# Mutating a minibinder against the thioester hydrolase YbgC

The binder covers the edge of a β-sheet and a neighbouring helix on YbgC, an acyl-CoA thioester hydrolase from Planctomycetota. The edge strand offers backbone hydrogen bonds, and around it lies a mixture of nonpolar, polar and charged side chains.

Target sequence: MSTEHFPQNVTVDSNTTQIVPRYVETDQGGVVHHTVYPIYFEVGRTELLRDNGLAYSELEKAGVFFVVSDMTVKYRRPAFYDEKLLLITTCTKTTNARVEHHYELKRAETGVTLAEGTTTLACIDKQGKVCRMPEFMFPED

Starting binder, 87 residues: GNVDIDVDYEYDEDEDSLTLKLKITSKDNGLPFNIKVEIEGISSKEAAEDIYEQVVDYVEAEIYVDDNGNLILKLRILGQTITLKLN

A model of the two together, with the target as the first chain:
């Protein structure tokens, strides 16, 4: 596996992403469906990876794949169509083969937390076997 | 389908909180996916058990590879359908 075009290590552990819910993501009353929050989480962790100069698509080309193995979602308050939300995504733990993230979704206008969650991603090879992440996926010592 | 689904729950009466725990395992390769959903405002164990029983009775899931090569979980739970990219 060639890693010459990847950064030496990750240095950014948090990202804030703006989300404005779309009509298709809401019920007839304009409330965002519970099932949409994991999609928001994916957006957040994808953007955090980009902040580190990485992309899941480029990792996959290099034979490095990640699969969500665990997820938690805590629903507190509804989100509505067309309101501005802020998603704070934090990388909270990195082990040999796993990356953990925490997510906090807030109403931008008030700062009120609407939902929280976590994911654990497992690094796998092309055969689907859990494997050690490349060294550049770890923060600098 | 092509998955095994194991559903469990915990009810915390001090917090009025139900946690649903789903373990979804591919029959093809044994790859597990675990999800916990915490629901607040559940005022009794009986209400929590009613929700748990609905989930046990009606939850459906499928794991497949889409046209772009993505590993997808399609999960129907509590009257709604989630489509998640796992990779």
């Amino acid at each position: 596996m060639s890693t010459e075009h990847f950064p030496q290590n990750v240095t950014v552990d948090s990202n804030t992403t703006q989300i404005v819910p779309r009509y298709v993501e809401t019920d007839q009353g304009g409330v965002v469906h519970h099932t949409v929050y994991p999609i928001y989480f994916e957006v957040g962790r994808t953007e955090l990876l980009r902040d580190n100069g990485l992309a899941y698509s480029e990792l996959e080309k290099a034979g490095v794949f990640f699969v969500v193995s665990d997820m938690t979602v805590k629903y507190r308050r509804p989100a509505f169509y067309d309101e501005k939300l802020l998603l704070i995504t934090t990388c909270t733990k990195t082990t040999n083969a796993r990356v953990e993230h925490h997510y906090e979704l807030k109403r931008a206008e008030t700062g009120v937390t609407l939902a929280e969650g976590t994911t654990t991603l497992a690094c796998i090879d092309k055969q689907g076997k859990v494997c050690r992440m490349p060294e550049f996926m770890f923060p600098e010592d | 389908g092509n998955v095994d689904i194991d559903v469990d729950y915990e009810y915390d009466e001090d917090e009025d909180s139900l946690t649903l725990k789903l373990k979804i395992t591919s029959k093809d390769n044994g790859l597990p996916f675990n999800i916990k959903v915490e629901i607040e405002g559940i005022s009794s164990k009986e209400a929590a058990e009613d929700i748990y029983e609905q989930v046990v009775d009606y939850v459906e899931a499928e794991i497949y590879v889409d046209d772009n090569g993505n590993l997808i979980l399609k999960l129907r739970i509590l009257g709604q359908t989630i489509t998640l990219k796992l990779n």

The binder's third strand pairs with target S69, M71 and V73 through the backbone of N34, K36 and E38. Its sixth strand rests against T35 and P38 of the target helix. All structures and binding effects described here are computed predictions, with no laboratory measurement behind them. Each mutant is made from, and compared with, the working design, meaning the best so far.

## F33V/L84I

This pair is predicted to be neutral, and the starting design stays. Binder F33 lies against target V68, S69 and M71, whereas valine only grazes the first two. Binder I84 keeps target P38 and adds M71, which binder I35 loses. These changes may offset each other.

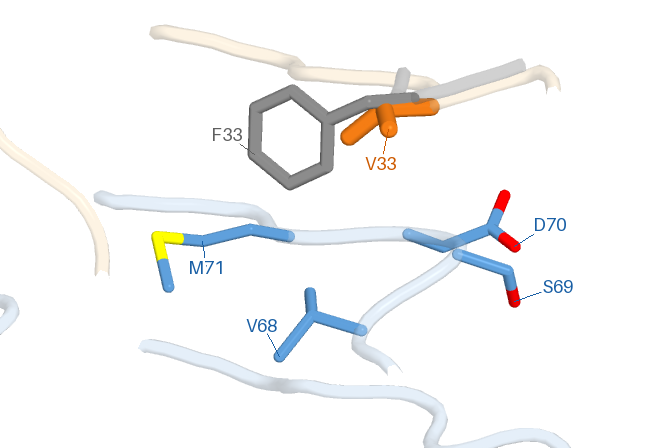
Binder F33V, with the old side chain gray, the new one orange, and target V68, S69, D70 and M71 blue. Throughout, dashed lines are the polar contacts of just the one model drawn; the discussion ignores those that don't recur across predictions.

## I35M/Q80E

Predicted binding is stronger, and both mutations enter the working design. In the sixth strand, position 80 trades contact with target T35 for a hydrogen bond to H34, a suitable partner for a carboxylate. Binder I35 rests on target M71, while methionine only brushes M71 and V73. The hydrogen bond may explain the gain, but neither mutation is tested alone.

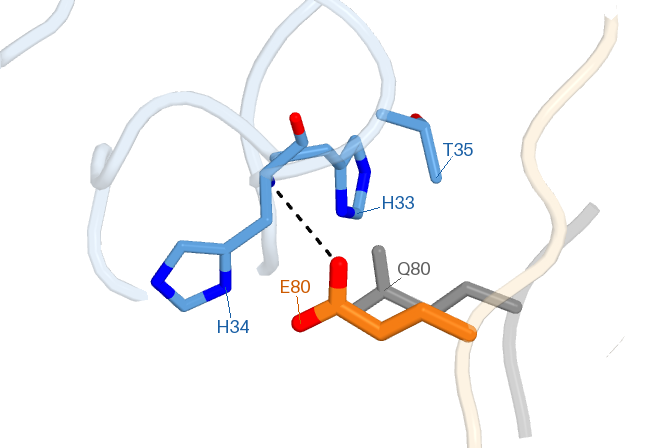
Binder Q80E beside target H33, H34 and T35.

## E40Y

Predicted binding hardly changes, so E40 stays. Tyrosine at this third-strand position still touches target K74 and R76. It gives up the salt bridge to K74 and gains a backbone hydrogen bond with Y75, apparently an even exchange.

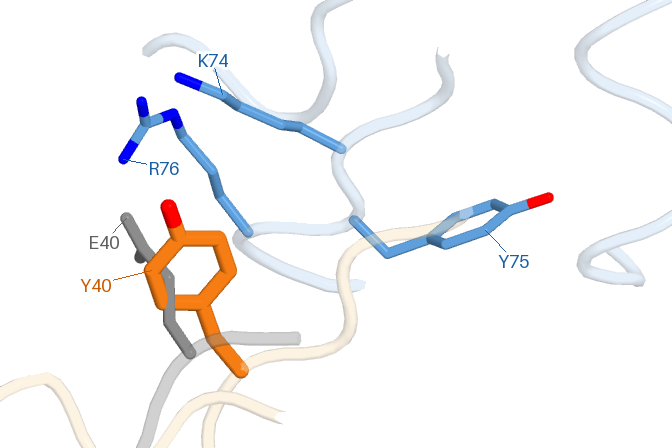
Binder E40Y with target K74, Y75 and R76.

## F33L/N34F

The modelled interface deteriorates, and the pair is dropped. Leucine keeps target V68 and S69 but loses M71. Binder F34 preserves the backbone pairing but lacks asparagine's contact and hydrogen bond with target D70. Either mutation could be responsible.

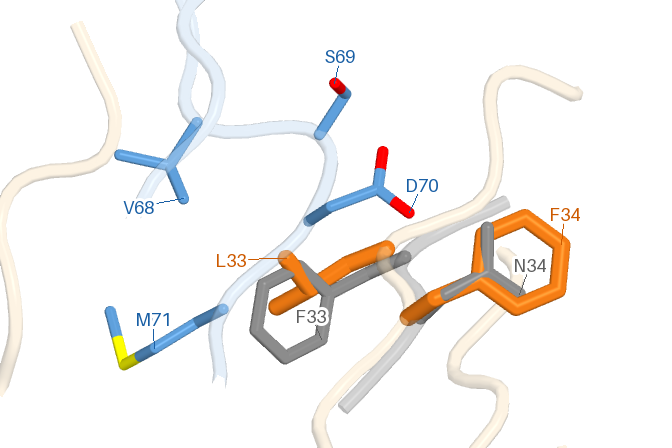
Binder F33L/N34F along target V68, S69, D70 and M71.

## K36E

The charge reversal is predicted to be neutral and is not kept. Both residues touch target T72 and form backbone hydrogen bonds with M71 and V73, interactions that require no particular charge.

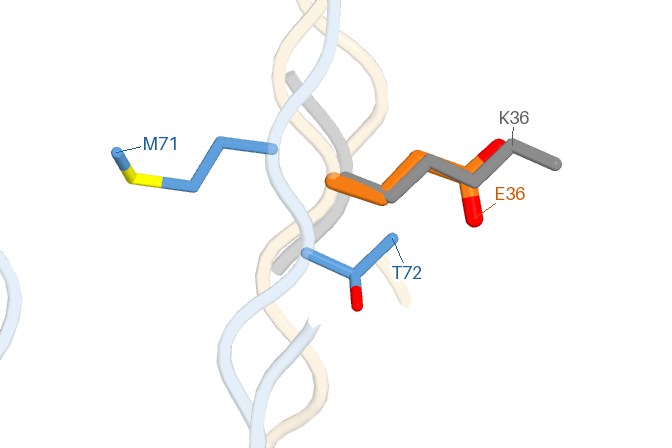
Binder K36E next to target M71 and T72.

## N34T

There is no clear predicted gain or loss, and N34 remains. Threonine has less contact with target D70 but still hydrogen-bonds to it, and the backbone stays paired with S69 and M71.

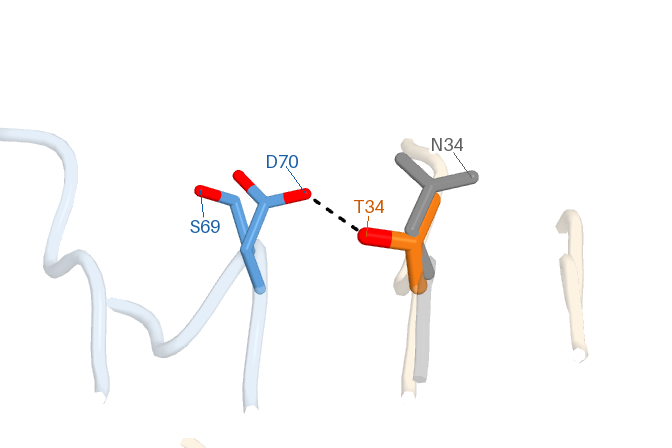
Binder N34T with target S69 and D70.

## F33S

This mutation is predicted to impair binding severely and is discarded. The binder can no longer be placed reliably on the target, so its new contacts are unknown. A small polar serine probably cannot replace the ring's cover over target V68, S69 and M71.

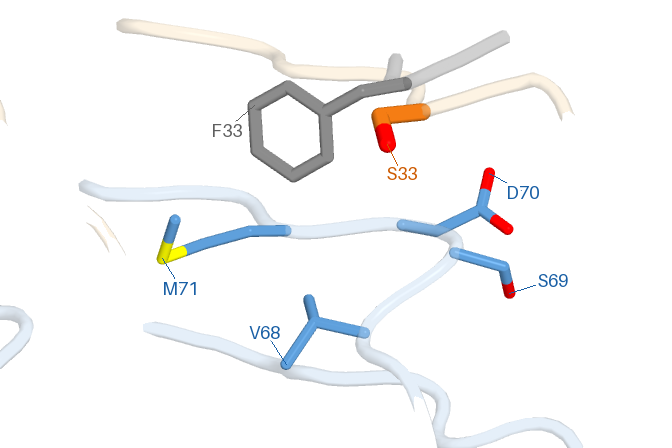
Binder F33S and target V68, S69, D70 and M71.

## N34T/E40M

Predicted binding is about the same, leaving the working design unchanged. T34 again holds the hydrogen bond to target D70. Binder M40 touches target K74 without a salt bridge, loses R76 and gains a backbone hydrogen bond with Y75. Binder E80 also meets target T35 and bonds to its backbone, with no evident net benefit.

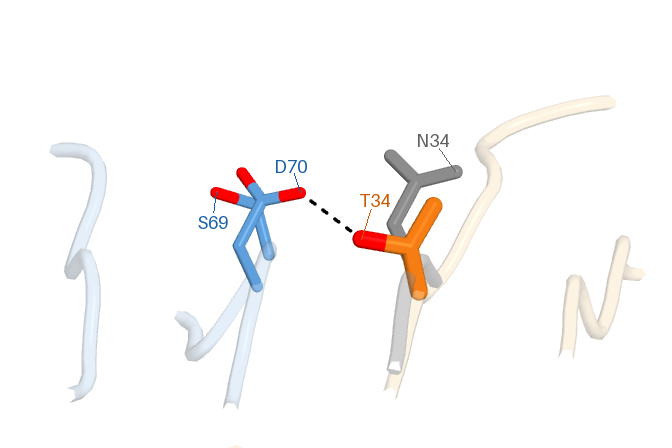
Binder N34T, from N34T/E40M, near target S69 and D70.

## N34G

Removing the side chain is predicted to be neutral, and glycine is not carried forward. The interactions with target D70 vanish while backbone pairing with S69 and M71 persists. The D70 bond thus seems dispensable, and its loss alone is unlikely to explain F33L/N34F.

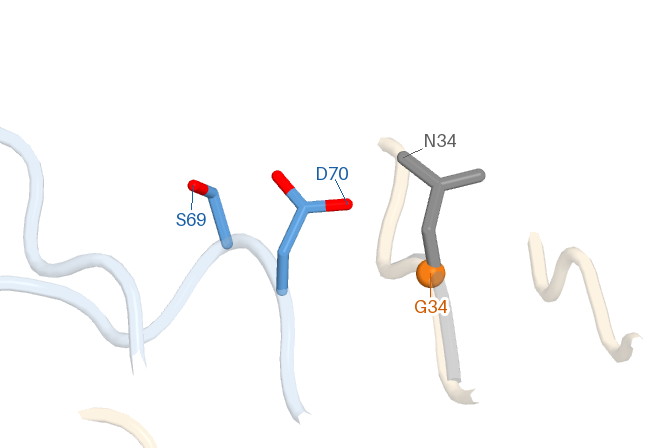
Binder N34G beside target S69 and D70.

## F33Q

A large predicted loss follows, and F33 stays. As with serine, the binder's position becomes too uncertain to read contacts from. Since the longer glutamine also fares badly, the patch around target V68 and M71 appears to need a nonpolar partner.

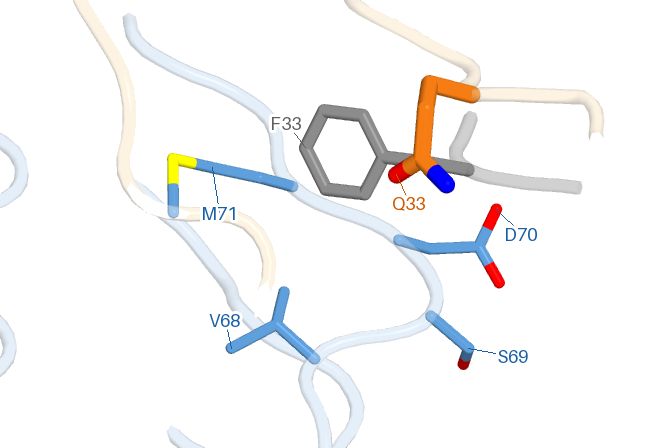
Binder F33Q with target V68, S69, D70 and M71.

## E80S

The modelled interface holds steady, and E80 is retained. Serine loses the hydrogen bond to target H34 and touches T35, while the backbone of binder I77, in the fifth strand, bonds to H34. That substitute may be why the carboxylate is not essential.

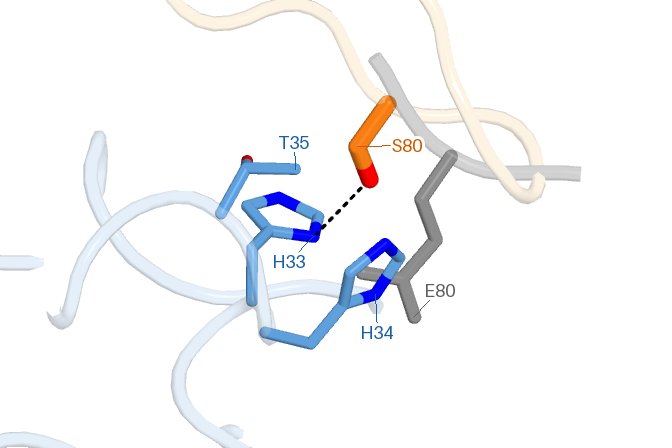
Binder E80S near target H33, H34 and T35.

## E40P

Proline is predicted to be beneficial and joins the working design. Glutamate's contacts with target K74 and R76, including the K74 salt bridge, give way to contact with Y75. Proline rings often sit well against aromatic residues, and they restrict the backbone. Either property might explain a gain that tyrosine and methionine do not show here.

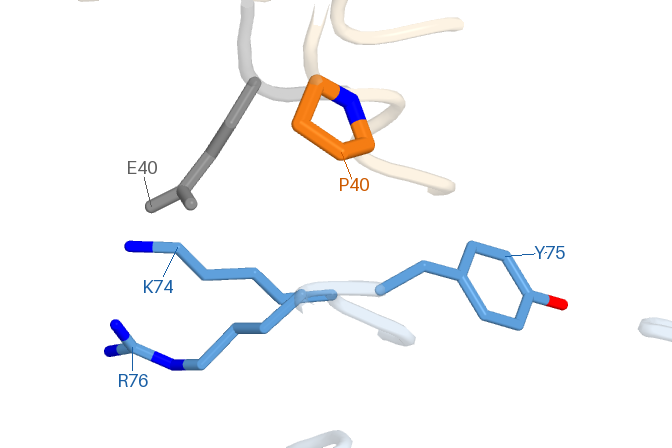
Binder E40P alongside target K74, Y75 and R76.

## I82M

The modelled interface improves, and M82 is carried forward. Both side chains reach from the sixth strand to target T35 and P38, so the contacts do not explain the gain. Flexible, unbranched methionine may simply fit the helix more closely.

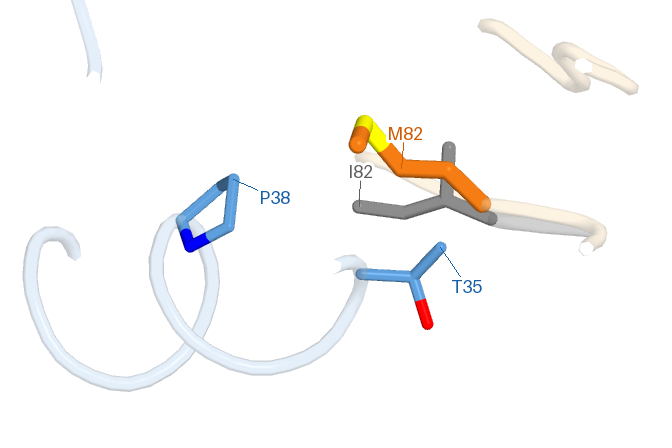
Binder I82M with target T35 and P38.

## N87F

Predicted binding is much weaker, and the mutation is dropped. The binder's terminal asparagine only skims target E60, F66 and V67, whereas phenylalanine settles against F65 and I124. These nonpolar contacts look favourable and do not account for the loss, though accommodating the ring might strain the nearby interface.

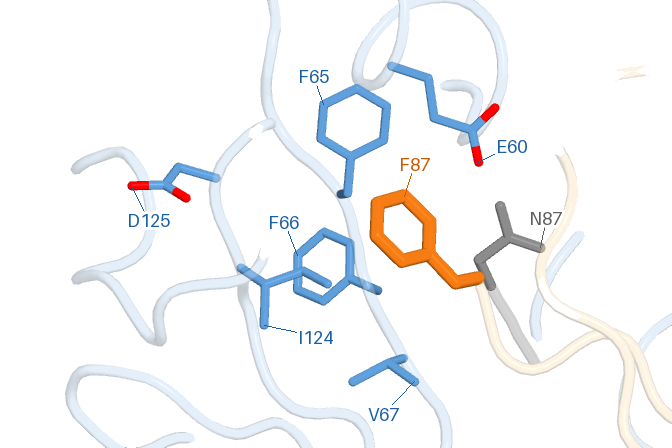
Binder N87F among target E60, F65, F66, V67, I124 and D125.

## L31Y

Predicted binding is essentially unchanged, so L31 stays. Leucine at this third-strand position has no consistent target contact. Tyrosine reaches target V67 and S69, and binder L84 gains M71, but the extra contact appears to add little.

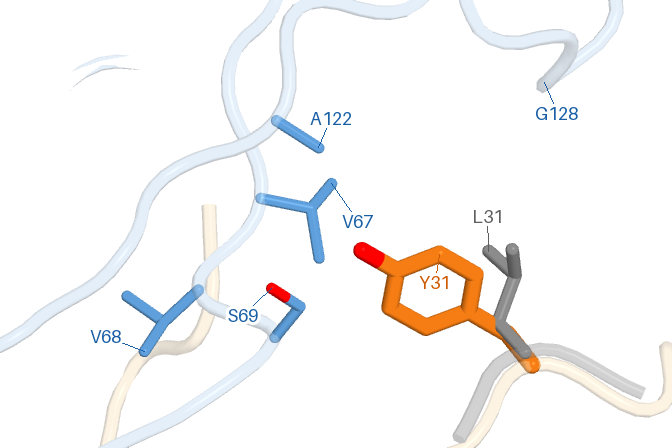
Binder L31Y near target V67, V68, S69, A122 and G128.

## V37M

This mutation is predicted to improve binding and is kept. Valine touches target Y75, while the longer methionine reaches both Y75 and H34, plausibly tying the edge strand and helix into one binding surface. Elsewhere, the backbone of binder I77 hydrogen-bonds to target H34, and binder K85 gains a salt bridge with target E60. These may share in the effect.

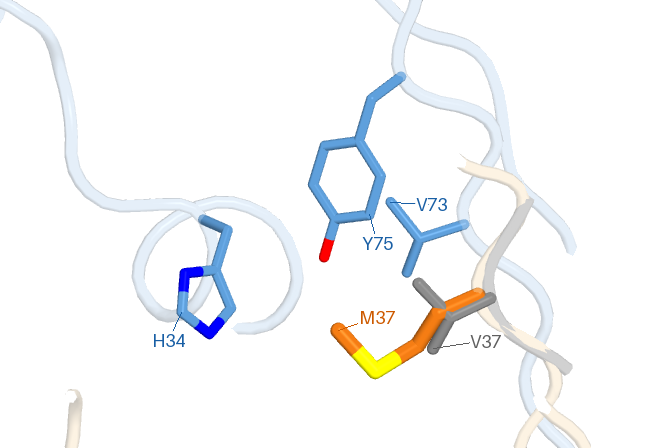
Binder V37M with target H34, V73 and Y75.

## I35M/V37M/E40P/Q80E/I82M

The best design overall carries these five mutations, and its predicted binding is much stronger than that of the starting binder.

Final binder: GNVDIDVDYEYDEDEDSLTLKLKITSKDNGLPFNMKMEIPGISSKEAAEDIYEQVVDYVEAEIYVDDNGNLILKLRILGETMTLKLN

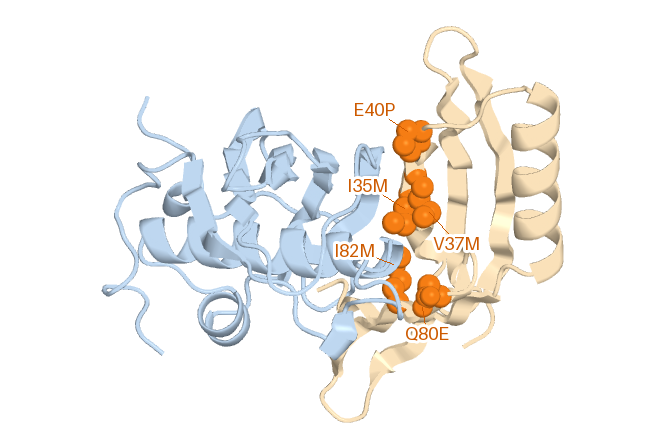
The whole final complex, with the target pale blue, the binder pale orange and the side chains that differ from the start as orange spheres.

## What this target wants from a binder

The predictions favour a binder that extends the target's sheet. In the confidently modelled final interface, the backbone of binder 34, 36 and 38 pairs with target S69, M71, V73 and Y75, and that of binder L86 bonds to V68. Side chains seem secondary at 34, which accepts threonine or glycine, and at 36, which accepts either charge.

Around this pairing, the predictions favour nonpolar binder side chains: phenylalanine at 33 over target V68 and M71, methionine at 37 reaching H34 and Y75, proline at 40 against Y75, and methionine at 82 on T35 and P38. Binder M35 and E80 are favoured as a pair, although serine serves about as well at 80. Binder E38 and K85 supply salt bridges to target K74 and E60, but their importance is untested.

The predictions argue most strongly against polar residues at binder 33 and phenylalanine at 87, and less strongly against F33L/N34F. Added contact alone, as with L31Y, does not ensure a predicted gain.